# Substitutions in a minibinder against a bacterial histidine kinase

The target was a bacterial histidine kinase, possibly a single domain of it.

Target sequence: MNGGFLFRQKMTPSGWKEHEQFNRKIVASAPVGICILRTLDGTNILSNELAHNYLNMLTHEDRQRLTQIICGQQVNFVDVLTSNNTNLQISFVHSRYRNENVAICVLVDVSARVKMEESLQEMAQAAEQASQSKSMFLATVSHETAHAAVRNYR

Starting minibinder sequence: DVDELYERLSRLIGDKDSDKDELRDIALEFVEILVERIEALEEEPEDFDDEEEREYYAELLLEEIEQLQTAVVDIMSFLEDDDDDDDDDDD

The two are predicted to dock like this:
């Protein structure tokens, strides 16, 4: 495999190695949809099969909303829940293709990431409650110890 | 041709002063090639009578497709990071 090794060497002075390795692990483990959409009407000009399938999971209403968001130029991505409960993140960059305004789009199923974030939030809430219980216990013990020290301090 | 795209990409990516319009053009070219390779994989080549040769050719195309997808995603990630930093410098 020729291109991947050469590409990696040219991109990475030492400081960029850690960032590039993290990004490659995410990309390599998740399938990606890639397409070019016309911003005027949302027409799919070119796509891989996965992008085609993901776009077909969107309702007509969501397709129209996506086209409006892409045309608006104020955001670089949207999160959409498809009709079959897939969490898609759709990233896009504006460009021109054959004298038309288009968006280059990457579509990623982030359902596993969403589930992991929910689990981490639950763990953080449990850790905060445990920390509050520990602080209340330590305050109670410190109060009792201070009272005992005052009486016996002589 | 593809090699030239990868060389252009390697010079531009990682440099915050890079020409973003050239990066967008490179990404479009990678997407065009990506679709061409996928179409080649879906066609049944008449030149291969041996199933083992057909499977080897298909494996080579799949590896190239993965590399092309990675290149597009790398360009998109680089361009997205610059847009987030481009807020409001009017302090």
């Amino acid at each position: 495999m020729n291109g991947g090794f050469l590409f990696r060497q040219k991109m990475t002075p030492s400081g960029w190695k850690e960032h590039e390795q993290f990004n490659r692990k995410i990309v390599a483990s998740a399938p990606v949809g890639i397409c070019i959409l016309r911003t005027l009407d949302g027409t799919n000009i070119l796509s891989n099969e996965l992008a085609h399938n993901y776009l077909n999971m969107l309702t007509h209403e969501d397709r129209q909303r996506l086209t409006q968001i892409i045309c608006g130029q104020q955001v670089n991505f949207v999160d959409v829940l498809t009709s079959n409960n897939t969490n898609l993140q759709i990233s896009f960059v504006h460009s021109r293709y054959r004298n038309e305004n288009v968006a280059i789009c990457v579509l990623v199923d982030v359902s596993a990431r969403v589930k992991m974030e929910e689990s981490l939030q639950e763990m953080a809430q449990a850790a905060e409650q445990a920390s509050q219980s520990k602080s209340m216990f330590l305050a109670t013990v410190s109060h009792e110890t201070a009272h005992a020290a005052v009486r016996n301090y002589r | 041709d593809v090699d030239e795209l990868y060389e252009r990409l390697s010079r531009l990516i990682g440099d915050k002063d890079s020409d973003k319009d050239e990066l967008r053009d490179i990404a479009l070219e990678f997407v065009e090639i990506l679709v061409e390779r996928i179409e080649a994989l879906e066609e049944e080549p008449e030149d291969f009578d041996d199933e083992e040769e057909r499977e080897y050719y298909a494996e080579l195309l799949l590896e190239e497709i993965e590399q092309l997808q990675t290149a597009v995603v790398d360009i998109m990630s680089f361009l997205e990071d610059d847009d987030d930093d481009d807020d409001d410098d009017d302090d």

All structures and effects on binding described here were computed, not measured.

## Leu60Met

The Leu60Met design ranked lower than the starting design, which remained the incumbent. Neither side chain at this position in the binder's third helix made steady contact with the target. The pose shifted, but the contacts did not explain the decline.

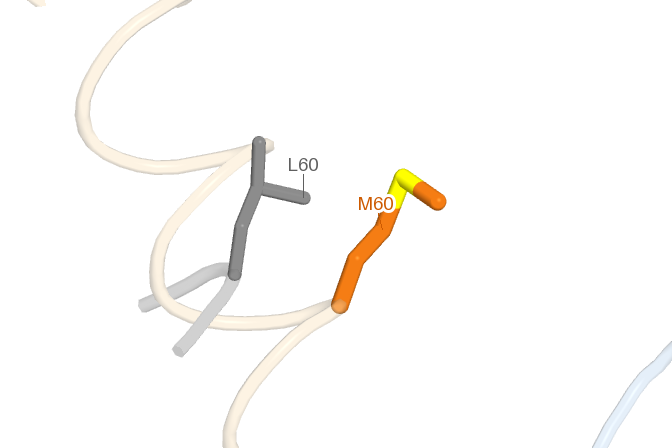
Leu60Met, with no target residue near enough to draw; in the close-ups, old side chains are gray, new ones orange and target residues blue. In every panel, a dashed line is a polar contact in that particular model; the text goes by what most predictions agree on, which may be fewer bonds.

## Val31Leu

Predicted affinity fell sharply with Val31Leu, and the substitution was discarded. Val31, in the binder's second helix, had packed against target strand residues Ile34 and Ile36, whereas the leucine design could not be placed with confidence. Leucine is also hydrophobic, so its greater length or different branching may have fitted this surface poorly.

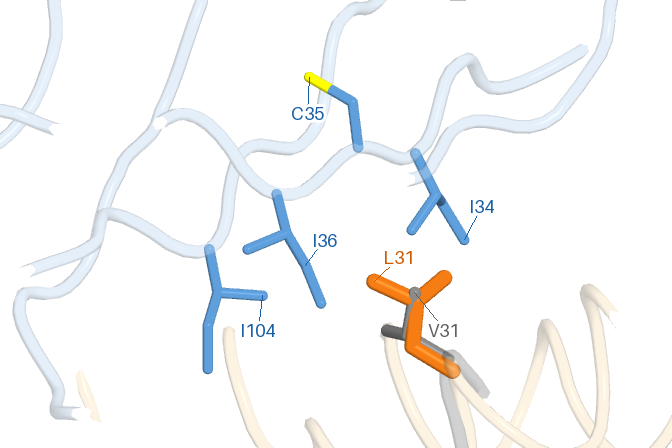
Val31Leu overlaid on the earlier pose, with target Ile34, Cys35, Ile36 and Ile104.

## Glu29Asp/Thr70Ser

Glu29Asp/Thr70Ser ranked higher and became the incumbent. Binder position 29, in the second helix, had no steady target contact before or after. In the third helix, Thr70 had grazed target Arg24, and serine made no lasting contact. The pose shifted, and binder Glu32 gained a salt bridge with target Arg98. That pairing may have accounted for the improvement, but neither substitution could be credited individually.

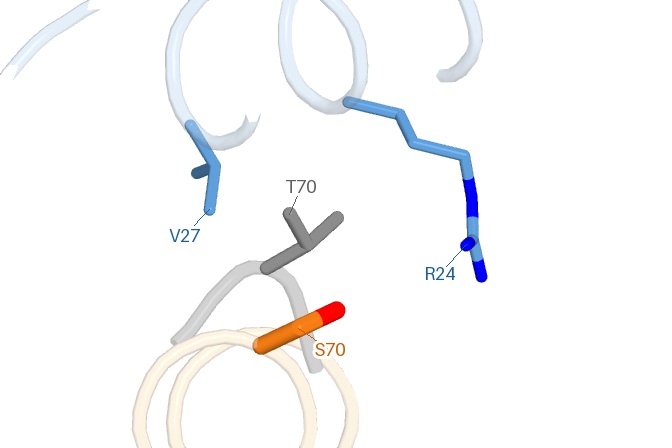
Thr70Ser, with target Arg24 and Val27.

## Glu42Arg

Glu42Arg was predicted to diminish binding greatly and was not retained. Glu42, in the binder's second helix, lay near the like charge of target Glu49. Arginine could in principle have turned repulsion into attraction, yet no reliable pose emerged. The original contact offered no explanation for this result.

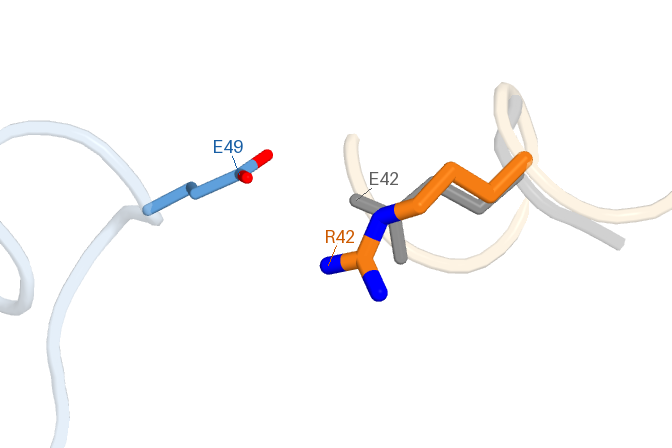
Glu42Arg overlaid on the earlier pose, with target Glu49.

## Val73Ala/Ser77Lys

The Val73Ala/Ser77Lys design ranked far below the incumbent. In the binder's third helix, Val73 had packed against target Val32 and Val106, while Ser77 had no steady partner. The new design's placement was uncertain. Alanine may have been too small to preserve the hydrophobic packing, although the added lysine could also have contributed.

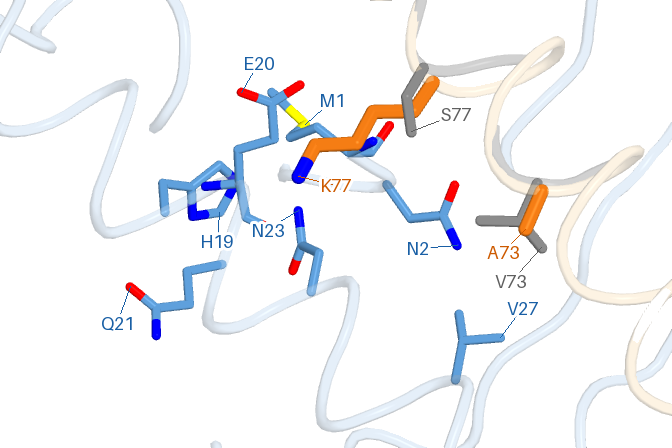
Val73Ala/Ser77Lys overlaid on the earlier pose, with target residues including His19, Glu20, Gln21, Asn23 and Val27.

## Ala27Leu

With Ala27Leu, predicted affinity decreased steeply, so alanine stayed. Ala27, in the binder's second helix, had made only marginal contact with target Ile104, and the leucine design had no dependable binding arrangement. The light contact evidently did not guarantee spare room, and a larger side chain may have crowded the target or the binder's own helices.

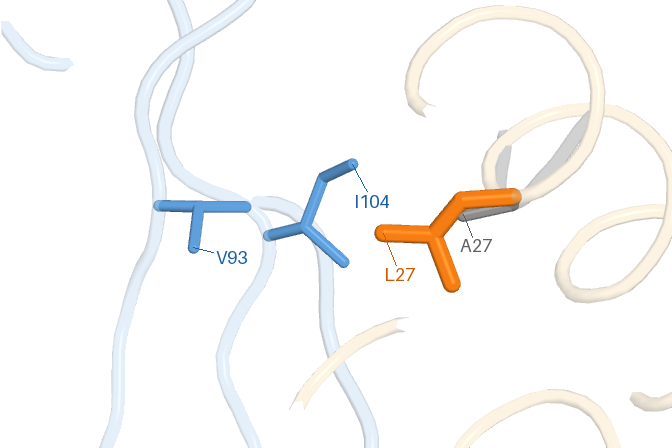
Ala27Leu overlaid on the earlier pose, with target Val93 and Ile104.

## Met76Val

Predicted affinity rose with Met76Val, making this design the incumbent. Met76, in the binder's third helix, had packed against target strand residues Ser91, Phe92, Val93, Ile104 and Val106. In a shifted pose, valine kept Ser91, Val93 and Val106 but no longer reached Phe92 or Ile104. A compact, less flexible hydrophobic side chain may have let the helix settle better against the strands, despite its shorter reach.

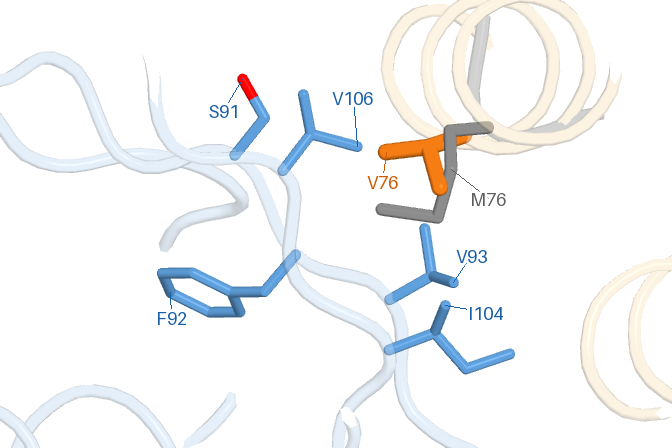
Met76Val, with target Ser91, Phe92, Val93, Ile104 and Val106.

## Gln69Ile

Gln69Ile was expected to hurt binding badly and was dropped. Gln69, in the binder's third helix, had both packed against target Val32 and Ile34 and hydrogen-bonded to target Asn48. The isoleucine design lacked a credible pose. Its side chain could supply hydrophobic surface but no hydrogen bond, suggesting that the glutamine amide mattered.

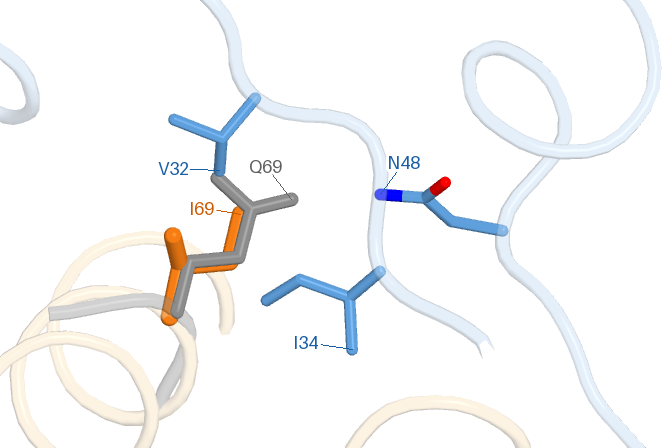
Gln69Ile overlaid on the earlier pose, with target Val32, Ile34 and Asn48.

## Glu32Lys

The Glu32Lys design ranked much lower, leaving the incumbent in place. Glu32, in the binder's second helix, had packed against and hydrogen-bonded to target Tyr97, besides forming the salt bridge with Arg98. With lysine, the complex could not be modelled confidently. Charge reversal probably removed the acceptor for the tyrosine hydroxyl and set a positive charge against the arginine.

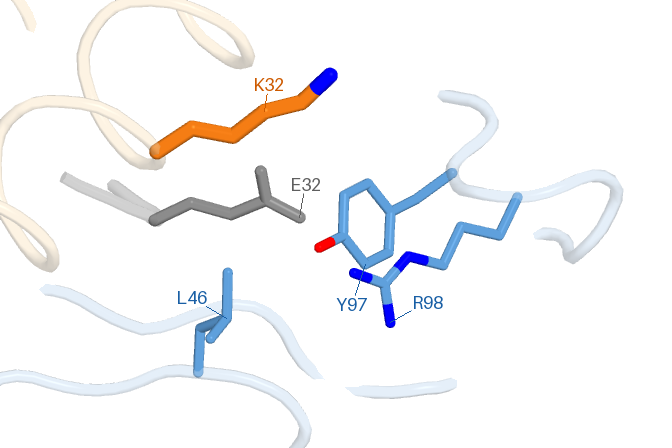
Glu32Lys, with target Leu46, Tyr97 and Arg98.

## Glu32Arg/Ser70Ile

A large drop in predicted affinity followed Glu32Arg/Ser70Ile, and neither substitution was kept. Binder Glu32 had engaged target Tyr97 and Arg98, Ser70 had no steady contact, and the new design gave no trustworthy pose. The result agreed with the lysine design in suggesting that positive charge was unsuitable at position 32, though the effect of Ser70Ile was not separated.

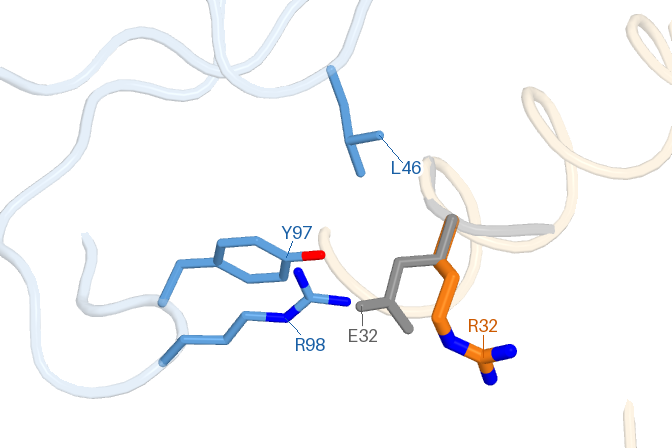
Glu32Arg overlaid on the earlier pose, with target Leu46, Tyr97 and Arg98.

## Leu28Lys

Leu28Lys was predicted to diminish binding severely, and leucine was retained. From the binder's second helix, Leu28 had packed against target Ile36, Tyr97 and Ile104. No convincing placement was found with lysine, probably because burying a charged amine among these largely nonpolar side chains is costly.

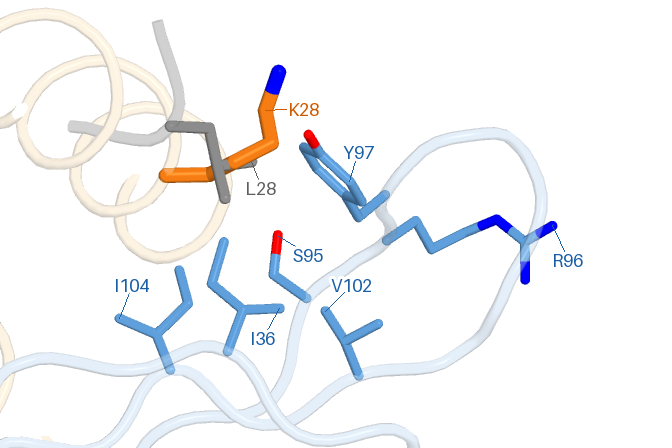
Leu28Lys, with target residues including Ile36, Tyr97, Val102 and Ile104.

## Val31Thr

Val31Thr ranked far lower than the incumbent and was set aside. Binder Val31 had rested on target Ile34 and Ile36, but the threonine design's pose was unresolved. Threonine resembles valine in shape, with a hydroxyl replacing one methyl. Together with the leucine result, this suggested that the position needed both compact shape and nonpolar character.

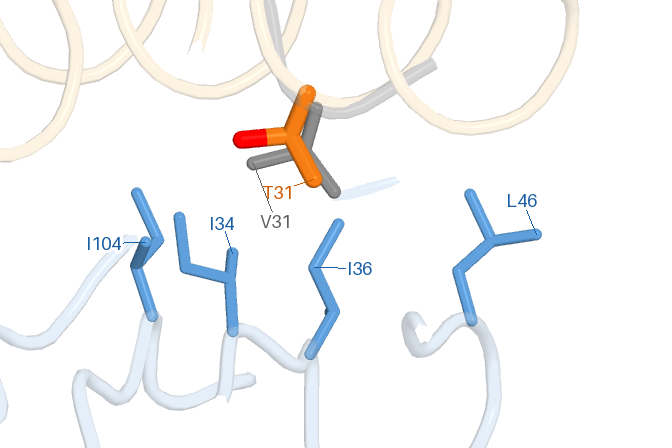
Val31Thr overlaid on the earlier pose, with target Ile34, Ile36, Leu46 and Ile104.

## Leu28Lys/Glu80Lys

Predicted affinity fell heavily for Leu28Lys/Glu80Lys, and the incumbent stood. Binder Leu28 had occupied the patch formed by target Ile36, Tyr97 and Ile104. Glu80, in the binder's third helix, had packed against target loop residue Asn76 and made a backbone hydrogen bond with it. The new design could not be positioned reliably. Because Leu28Lys alone had done the same, little could be inferred about Glu80Lys.

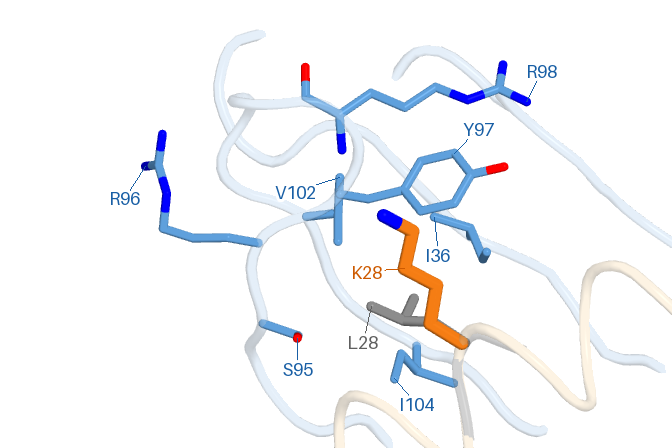
Leu28Lys overlaid on the earlier pose, with target residues including Ile36, Tyr97, Arg98 and Ile104.

## Glu80Asp

Glu80Asp was expected to hurt binding substantially and was not carried forward. Like the glutamate it replaced, binder Asp80 packed against and hydrogen-bonded to target Asn76, although the earlier bond had involved the backbone. The pose shifted. The shorter side chain may have altered how the helix sat, but such similar contacts did not account for the size of the loss.

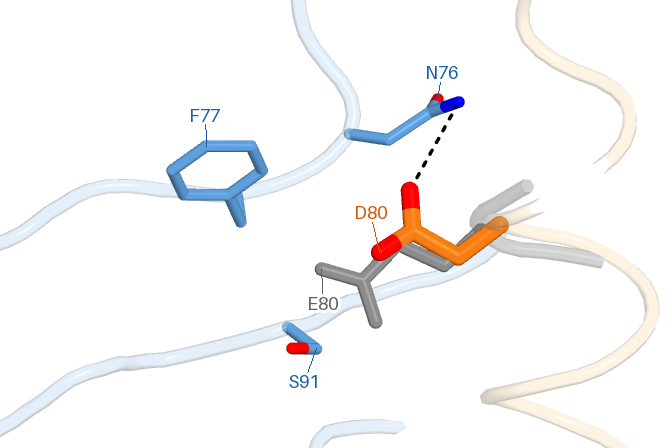
Glu80Asp, with the old binder overlaid on the new pose and target Asn76, Phe77 and Ser91 drawn.

## Ile38Gln

Ile38Gln was predicted to boost binding, and the design replaced the incumbent. Ile38, in the binder's second helix, had packed against target Asn48. Glutamine kept that contact, also packed against Glu49 and hydrogen-bonded to its backbone. As the pose shifted, binder Val31 reached target Leu46 and binder Val35 reached target Ser47, while binder Val76 lost target Ser91. An amide probably suited this polar part of the target better than a purely hydrocarbon side chain.

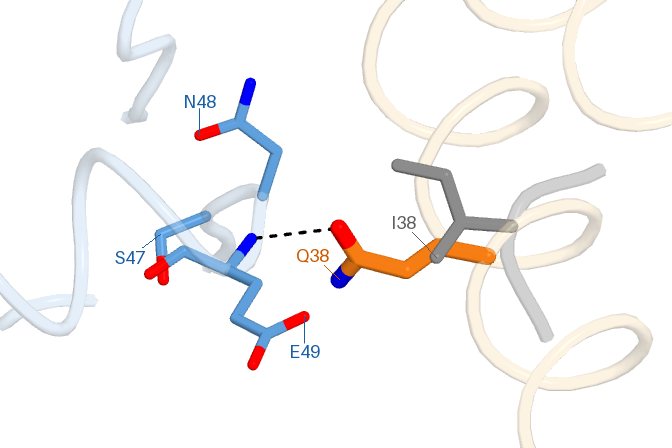
Ile38Gln, with target Ser47, Asn48 and Glu49.

## Ala27Phe/Val72Phe

The Ala27Phe/Val72Phe design ranked far lower, and the incumbent was unchanged. Binder Ala27 had only brushed target Ile104, and Val72, in the third helix, had packed against target Ile34. With both phenylalanines, no pose was well supported. Crowding was a plausible cause, consistent with Ala27Leu, but neither ring was tested alone.

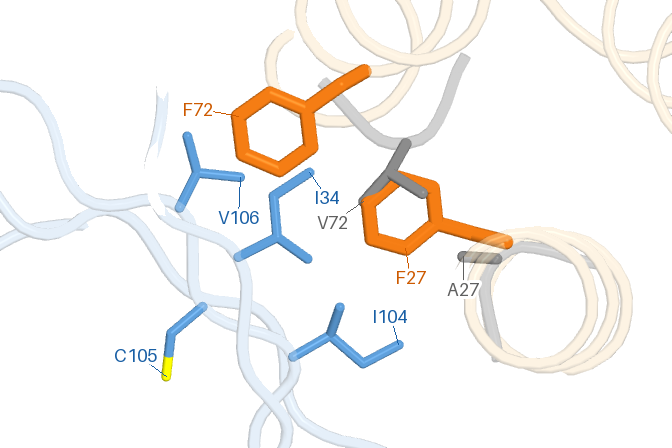
Ala27Phe/Val72Phe overlaid on the earlier pose, with target Ile34, Ile104, Cys105 and Val106.

## Final design

The best design carried Glu29Asp/Ile38Gln/Thr70Ser/Met76Val. It ranked far higher than the starting design and had a confidently predicted interface.

Final sequence: DVDELYERLSRLIGDKDSDKDELRDIALDFVEILVERQEALEEEPEDFDDEEEREYYAELLLEEIEQLQSAVVDIVSFLEDDDDDDDDDDD

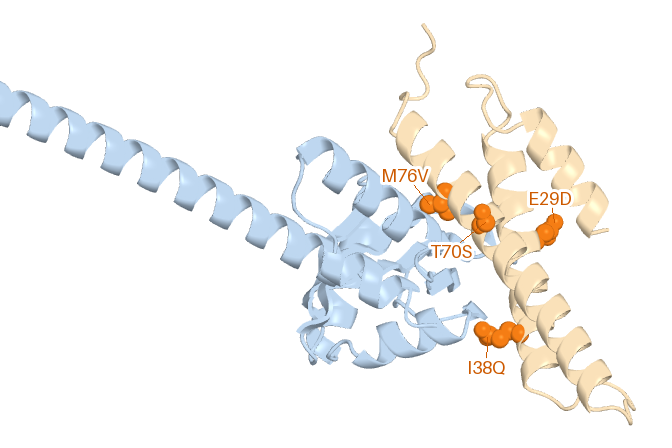
The whole final complex, with the target pale blue, the binder pale orange and side chains that differ from the start as orange spheres.

## What the target favored

The predictions favored two binder helices presenting small to medium hydrophobic side chains to the target's strands. Binder Leu28 covered target Ile36, Tyr97 and Ile104, and Val31 covered target Ile34, Ile36 and Leu46. Binder Leu34, Val35, Val72, Val73 and Leu79 extended this surface, and valine was preferred to methionine at position 76, against target Val93 and Val106.

Around this core, the predictions favored specific polar partners: an acid at binder position 32 for target Tyr97 and Arg98, and glutamines at 38 and 69 for the Glu49 backbone and Asn48, respectively. Glutamate was preferred to aspartate at binder position 80, where it finally packed against target Asn76 and hydrogen-bonded to Ser91. Binder Arg24 bonded to the target His94 backbone but was never varied.

The predictions disfavored bulk at binder position 27, lysine at 28, a longer or polar side chain at 31, positive charge at 32 and isoleucine at 69. They also disfavored arginine at 42, despite the target's nearby acidic Glu49.